Side-chain swaps in a nanobody against a halobacterial DUF2267 protein

An aspartate sat in the middle of the binding site on this target, a DUF2267 domain-containing protein from Halobacteria. It projected from a helix, a charged group amid nonpolar side chains, with an exposed strand nearby. All structures and binding effects described here were computed, and none was measured in an experiment.

Target sequence: MTMLVDAVRRHAEYESDEEARDAVEAVLAALDRRIAKGEVQDLVEALPQKWEVPDREEVPEEATPLDQDEFVEYVAERAGVDRERAYDYVESVFGGMADVAPEEFDRAATQFSPDYERLLVDVDIEVSLE

Starting nanobody: EVQLVESGGGTVQPGGSLRLSCEVSGTNIPILGSGWDRQAPGKQRELVATIGLIGLKIYADSVKGRFAISRDKDKNTVYLEMNNLKPEDTAVYYCDVKTRDDVTGEIYHSWGQGTQVTVSS

The two are predicted to dock like this:
Amino acid sequence: MTMLVDAVRRHAEYESDEEARDAVEAVLAALDRRIAKGEVQDLVEALPQKWEVPDREEVPEEATPLDQDEFVEYVAERAGVDRERAYDYVESVFGGMADVAPEEFDRAATQFSPDYERLLVDVDIEVSLE
Amino acid sequence: EVQLVESGGGTVQPGGSLRLSCEVSGTNIPILGSGWDRQAPGKQRELVATIGLIGLKIYADSVKGRFAISRDKDKNTVYLEMNNLKPEDTAVYYCDVKTRDDVTGEIYHSWGQGTQVTVSS
Repeated sequence: MTMLVDAVRRHAEYESDEEARDAVEAVLAALDRRIAKGEVQDLVEALPQKWEVPDREEVPEEATPLDQDEFVEYVAERAGVDRERAYDYVESVFGGMADVAPEEFDRAATQFSPDYERLLVDVDIEVSLE
Repeated sequence: EVQLVESGGGTVQPGGSLRLSCEVSGTNIPILGSGWDRQAPGKQRELVATIGLIGLKIYADSVKGRFAISRDKDKNTVYLEMNNLKPEDTAVYYCDVKTRDDVTGEIYHSWGQGTQVTVSS
């Protein structure tokens, strides 16, 4: 079983597991704002370790149609990093989630607008239909 | 309205190969996923292969290792390379796509009219 933090760290340089964990939490909070909460919950439940969406009560029930730049800015503000570092956080966390939970992340990603394409890196994963 | 044009079907001998194409047109709506189903005479329609938004490929067990799905995002086209074809692959093959309405955000699933693939001795 590949842990999400290990997968995330393969996609970007992180100083520690703690920084990578903080990046995951910031991106989860941004996802909870941007996509349907049921899809975020399904994704979280598919991850190889227990994750909880931080501060869920503070996020509006209805998804906010953030564009890519607004999404990255939300992550920057939440994580306390500049926009360029937040971009690394988002790219690497998306990449890590795609690696460890490809079916759930693929479904969640369908809710993004097309401008998110630069944050989404294709996986080379094939599975058999049951 | 989304339109799907399948091509590449035909008749081949066992062990042969075919390449199916499905061009999606009629809109600039982003494609979220696409794939191929098939239906043989007297059988239920079954999933053959899909390719998702992030490139995740899913195959039916019966075709895995012989068929390869791919896409060209610039041409809005999905392909199915079918190798080592067997008589049991004989079917009408249907292209399908999922799209999102830019205004409503709703996801729509569309199918083509199908292309015949026949594998016979």

Numbering runs sequentially along each chain and follows no antibody scheme. The aspartate, target D106, hydrogen-bonded to the backbone of binder L53 and I54 in CDR2. Further along, binder K57 and Y59 paired backbone to backbone with the target strand from I125 to L129. In each round, a script applied swaps to the incumbent, the best design so far.

Round 1 tried L32Y in CDR1, and predicted binding was weaker. Tyrosine rested against target T110 as leucine had, but binder L53 lost its own contact with that threonine. The larger ring may have disturbed the packing they shared.

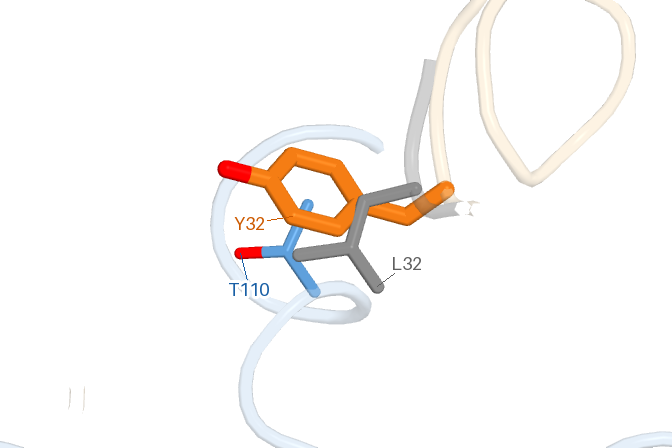
L32Y beside target T110, with the old side chain gray, the new one orange and the target blue. In every panel, a dashed line is a polar contact in that particular model; the description keeps to bonds found in a majority of the models.

Round 2, K98E+I107V, left predicted affinity about the same. Neither CDR3 position touched the target consistently before or after, which probably explains why even a charge reversal went unnoticed. The starting design remained the incumbent.

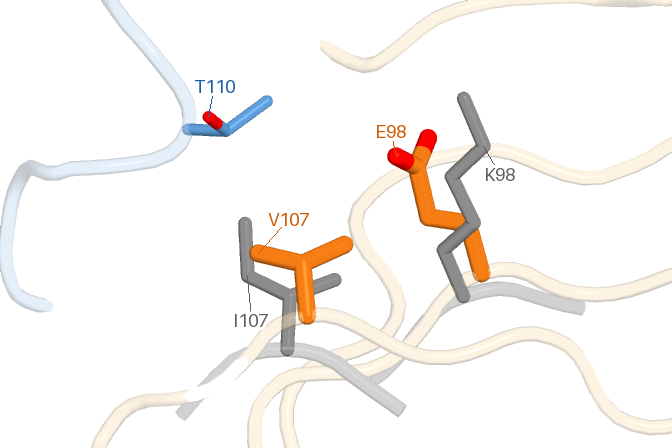
I107V and K98E, shown with target T110.

Round 3 brought P30F+E106I, with no appreciable change in predicted binding. In CDR1, phenylalanine kept proline's contact with target P114 and also reached E117, while binder position 106 had no steady partner. Binder R100 gained a hydrogen bond to the backbone of target F112, and binder D102 met P114. The contacts did not explain why these additions brought no benefit, and neither swap was kept.

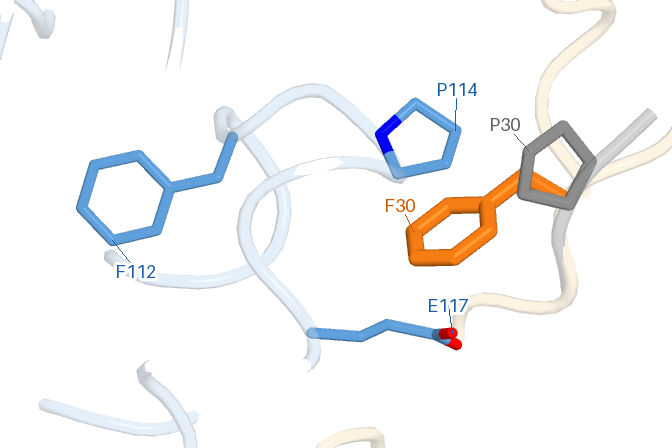
P30F with target F112, P114 and E117.

In round 4, G55L+Y59S was predicted to diminish binding sharply. Binder G55 had grazed target D106, D122, V123 and I125, while Y59 had lain against target E126. The variant could not be placed reliably on the target, so its contacts were unknown. Leucine may have crowded the glycine's space, or serine may have given up useful packing.

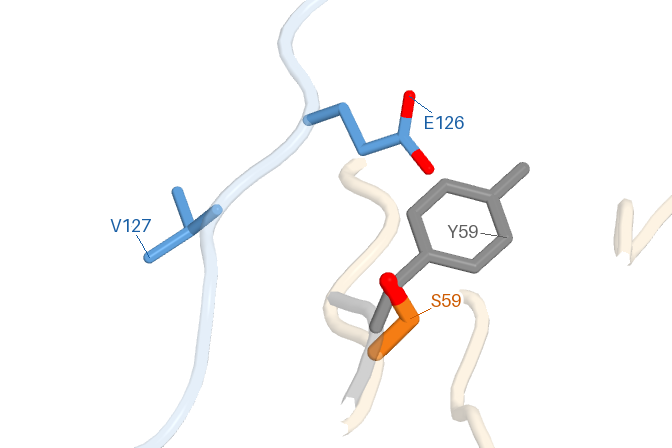
Y59S next to target E126 and V127.

Round 5 tested G55R alone. Predicted binding was far weaker, with no dependable model of the complex. Nearby target aspartates might seem to invite an arginine, but both replacements of G55 suggested a position with little room, or a backbone turn that glycine adopts most easily.

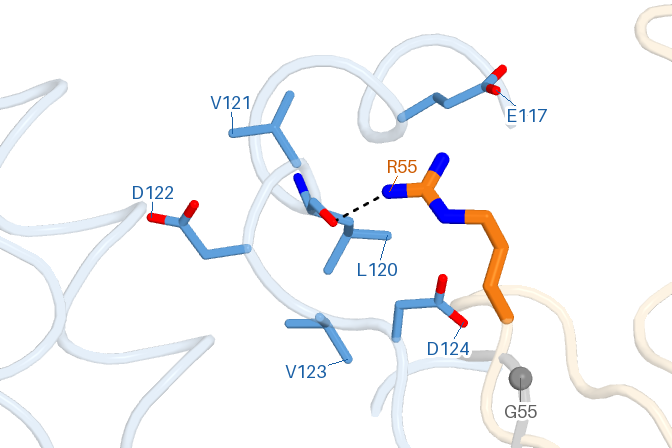
G55R with target E117 and L120 through D124.

Round 6 combined L32V+G52S and was expected to reduce affinity greatly. Binder L32 had leaned on target T110, and G52 had only brushed D106. No trustworthy bound structure emerged. The shorter valine may have lost its reach, or serine may have suited its surroundings poorly, but the two effects could not be separated.

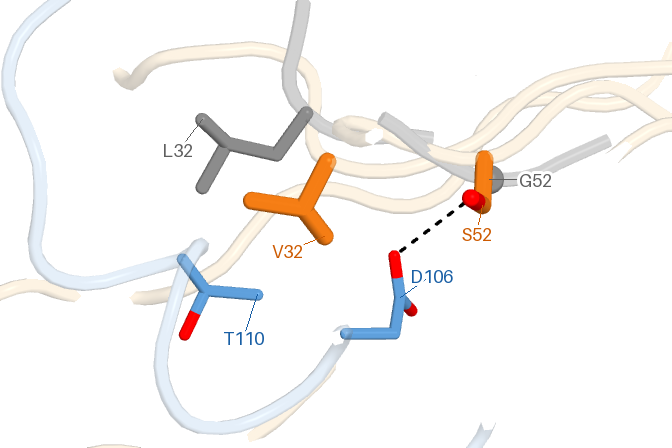
L32V and G52S near target D106 and T110.

With L53K+Y59F in round 7, predicted binding was much weaker and the binding geometry uncertain. Binder L53 had covered target A109 and T110, where a charged lysine could be costly to bury. Y59F removed only a hydroxyl from a residue that hydrogen-bonded through its backbone, so lysine seemed the likelier cause, although it was not tested alone.

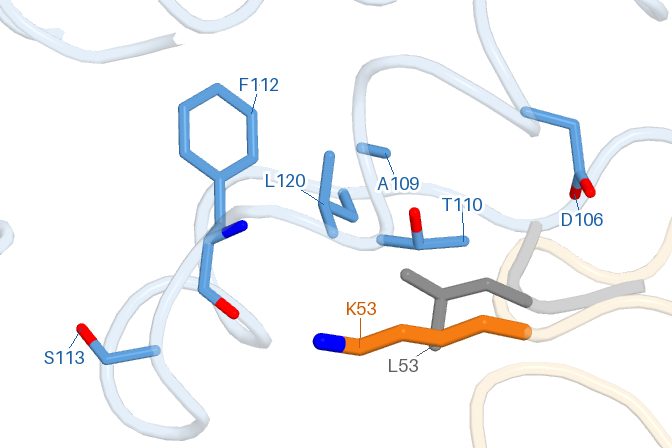
L53K overlaid on the earlier design's pose, with target D106, A109, T110 and L120.

Round 8, P30F+Y59L, was predicted to boost binding and became the incumbent. Binder F30 lay against target P114, and L59 preserved both the packing on target E126 and the backbone bonds to V127 and L129. Strand pairing evidently needed no aromatic ring. Elsewhere, binder L53 reached target L120, and R100 bonded to the backbone of target F112. Since P30F had also appeared in a neutral pair, the leucine or the combination may have mattered, but neither swap was isolated.

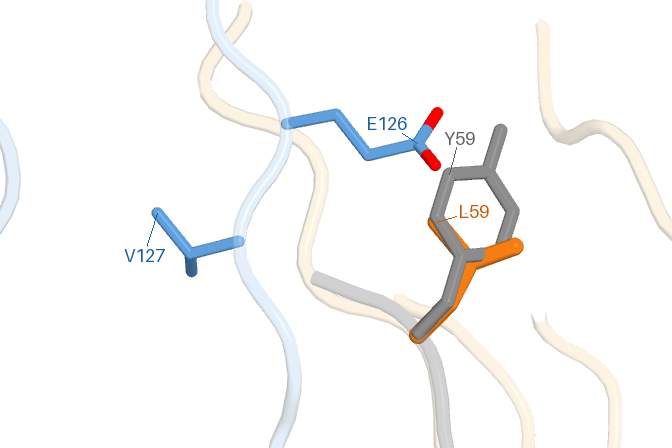
Y59L alongside target E126 and V127.

Round 9 introduced F30I+I54N, which was expected to reduce affinity severely. Binder I54 had nestled among target A98, F105, D106 and V123, a largely hydrophobic pocket that would probably compensate asparagine poorly for leaving water. Removing the ring from target P114 could also have contributed. There was no reliable complex to inspect.

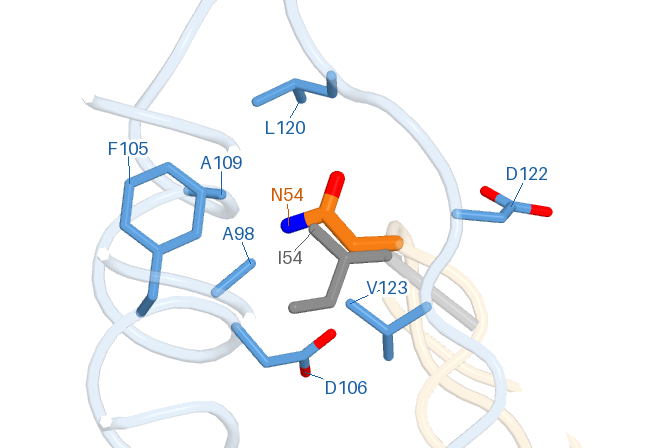
I54N superimposed on the earlier design's pose, among target A98, F105, D106 and V123.

In round 10, L32G+L59I made predicted binding far weaker, and the nanobody found no convincing placement. Glycine removed the side chain that had touched target T110 and may have loosened CDR1. Isoleucine kept leucine's size and nonpolar character beside target E126, making it the milder change chemically.

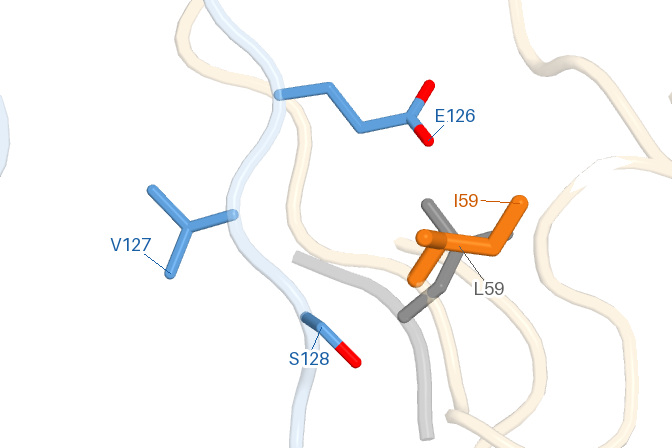
L59I with target E126, V127 and S128.

Round 11 paired I54V+L56V and was predicted to diminish binding greatly. Each swap removed just one carbon, from the pocket residue I54 and from L56, which had covered target P102, E103 and I125. The new contacts could not be established, but shortening both plausibly left this surface underfilled.

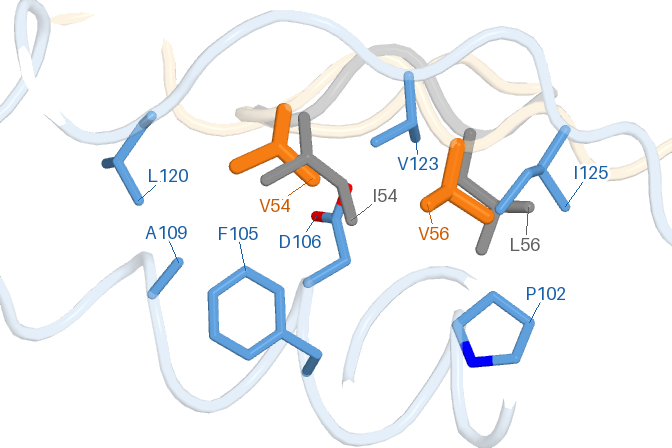
I54V and L56V with target P102, F105, V123 and I125.

Round 12 was K57E alone, and predicted binding became much weaker, with no credible bound arrangement. Lysine had lain along target E126 while its backbone paired with I125 and V127. Glutamate could in principle make the same backbone bonds, so repulsion from E126 on this acidic target was a reasonable inference.

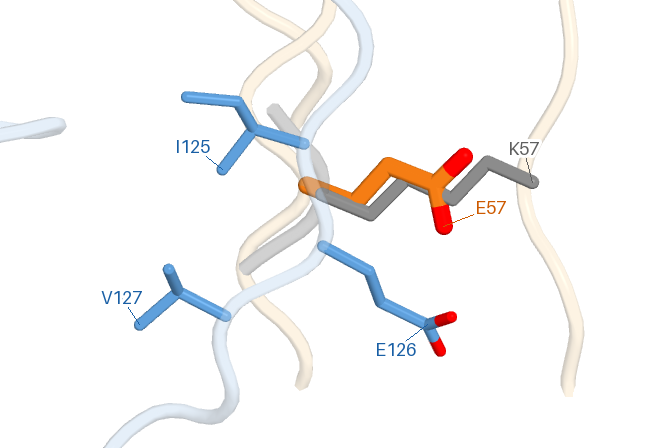
K57E opposite target I125, E126 and V127.

Round 13, F30Y+I54F, was expected to reduce affinity by a wide margin. Tyrosine added a hydroxyl to the ring that had met target P114, while phenylalanine may have been too bulky for the space by target F105 and V123. The complex was too uncertain to confirm this.

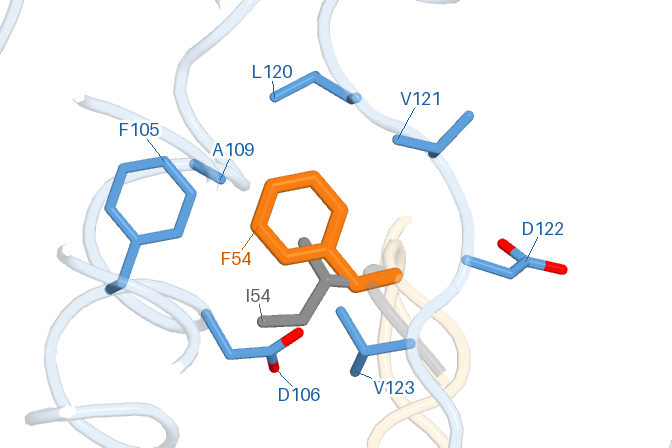
I54F near target F105, D106, A109, L120 and V123.

Round 14 tried G52L. Predicted binding was stronger, and the swap joined F30 and L59 in the incumbent. Where glycine had scarcely reached target D106, leucine packed against it, probably filling spare room. Binder F30 also gained contact with target E117, while binder K73 lost its salt bridge to that glutamate. In hindsight, simple lack of space at position 52 was an unlikely explanation for round 6.

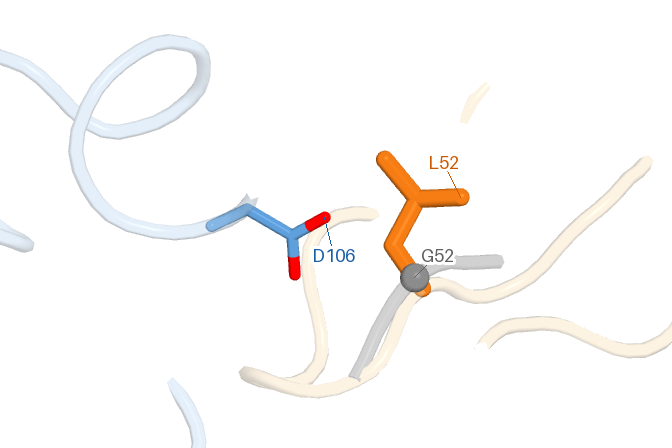
G52L beside target D106.

Round 15 applied L59I+D102I, which was expected to enhance affinity, and both swaps were kept. Binder I59 retained the contact with target E126 and the strand pairing, and I102 in CDR3 touched target P114 as aspartate had. Binder D61 lost its hydrogen bond to target S128. The contacts alone did not explain the gain. Isoleucine's preference for strands may have helped, as may replacing a negative charge with a nonpolar group beside proline. The result also cast suspicion on L32G in round 10, though the background differed.

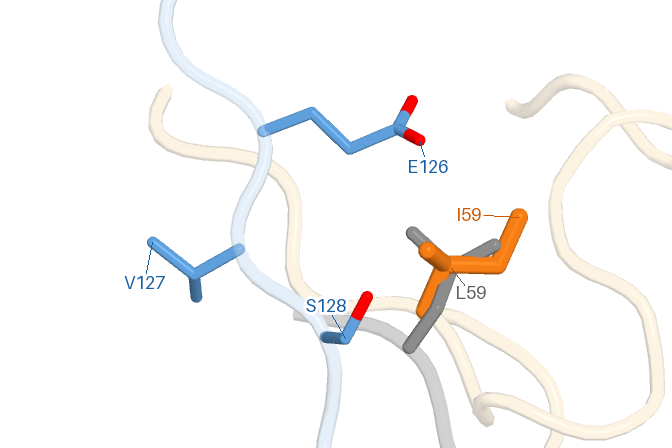
L59I alongside target E126, V127 and S128.

That design was the best overall. It carried P30F+G52L+Y59I+D102I, with a confidently modelled interface and far stronger predicted binding than the start.

Final nanobody: EVQLVESGGGTVQPGGSLRLSCEVSGTNIFILGSGWDRQAPGKQRELVATILLIGLKIIADSVKGRFAISRDKDKNTVYLEMNNLKPEDTAVYYCDVKTRDIVTGEIYHSWGQGTQVTVSS

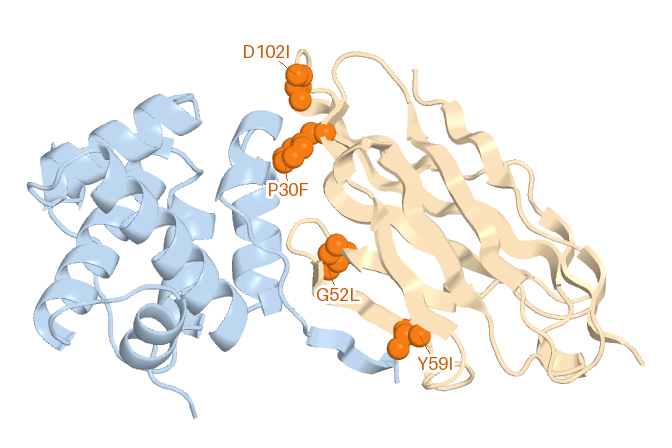
The whole final complex, with the target pale blue, the binder pale orange and side chains that differ from the start as orange spheres.

Taken together, the predictions favored a binder that gripped this target mainly through CDR2. Around target D106, that meant leucine at 52, leucine at 53, isoleucine in the pocket at 54, glycine at 55 and leucine at 56. Along the target strand, it meant backbone pairing from K57 and an aliphatic residue at 59, with I58 packed between them. Binder L32 covered target T110, while nonpolar F30 and I102 met target P114. Binder R71 and K73 formed salt bridges with target D122, and R100 bonded to the target backbone, though those three were never varied.

The clearest things to avoid, by prediction, were a bulky side chain at 55 and a negative charge at 57, followed by tyrosine at 32. Paired swaps also argued, less directly, against shrinking 32 or 56, putting a charge at 53, or making 54 smaller, polar or aromatic.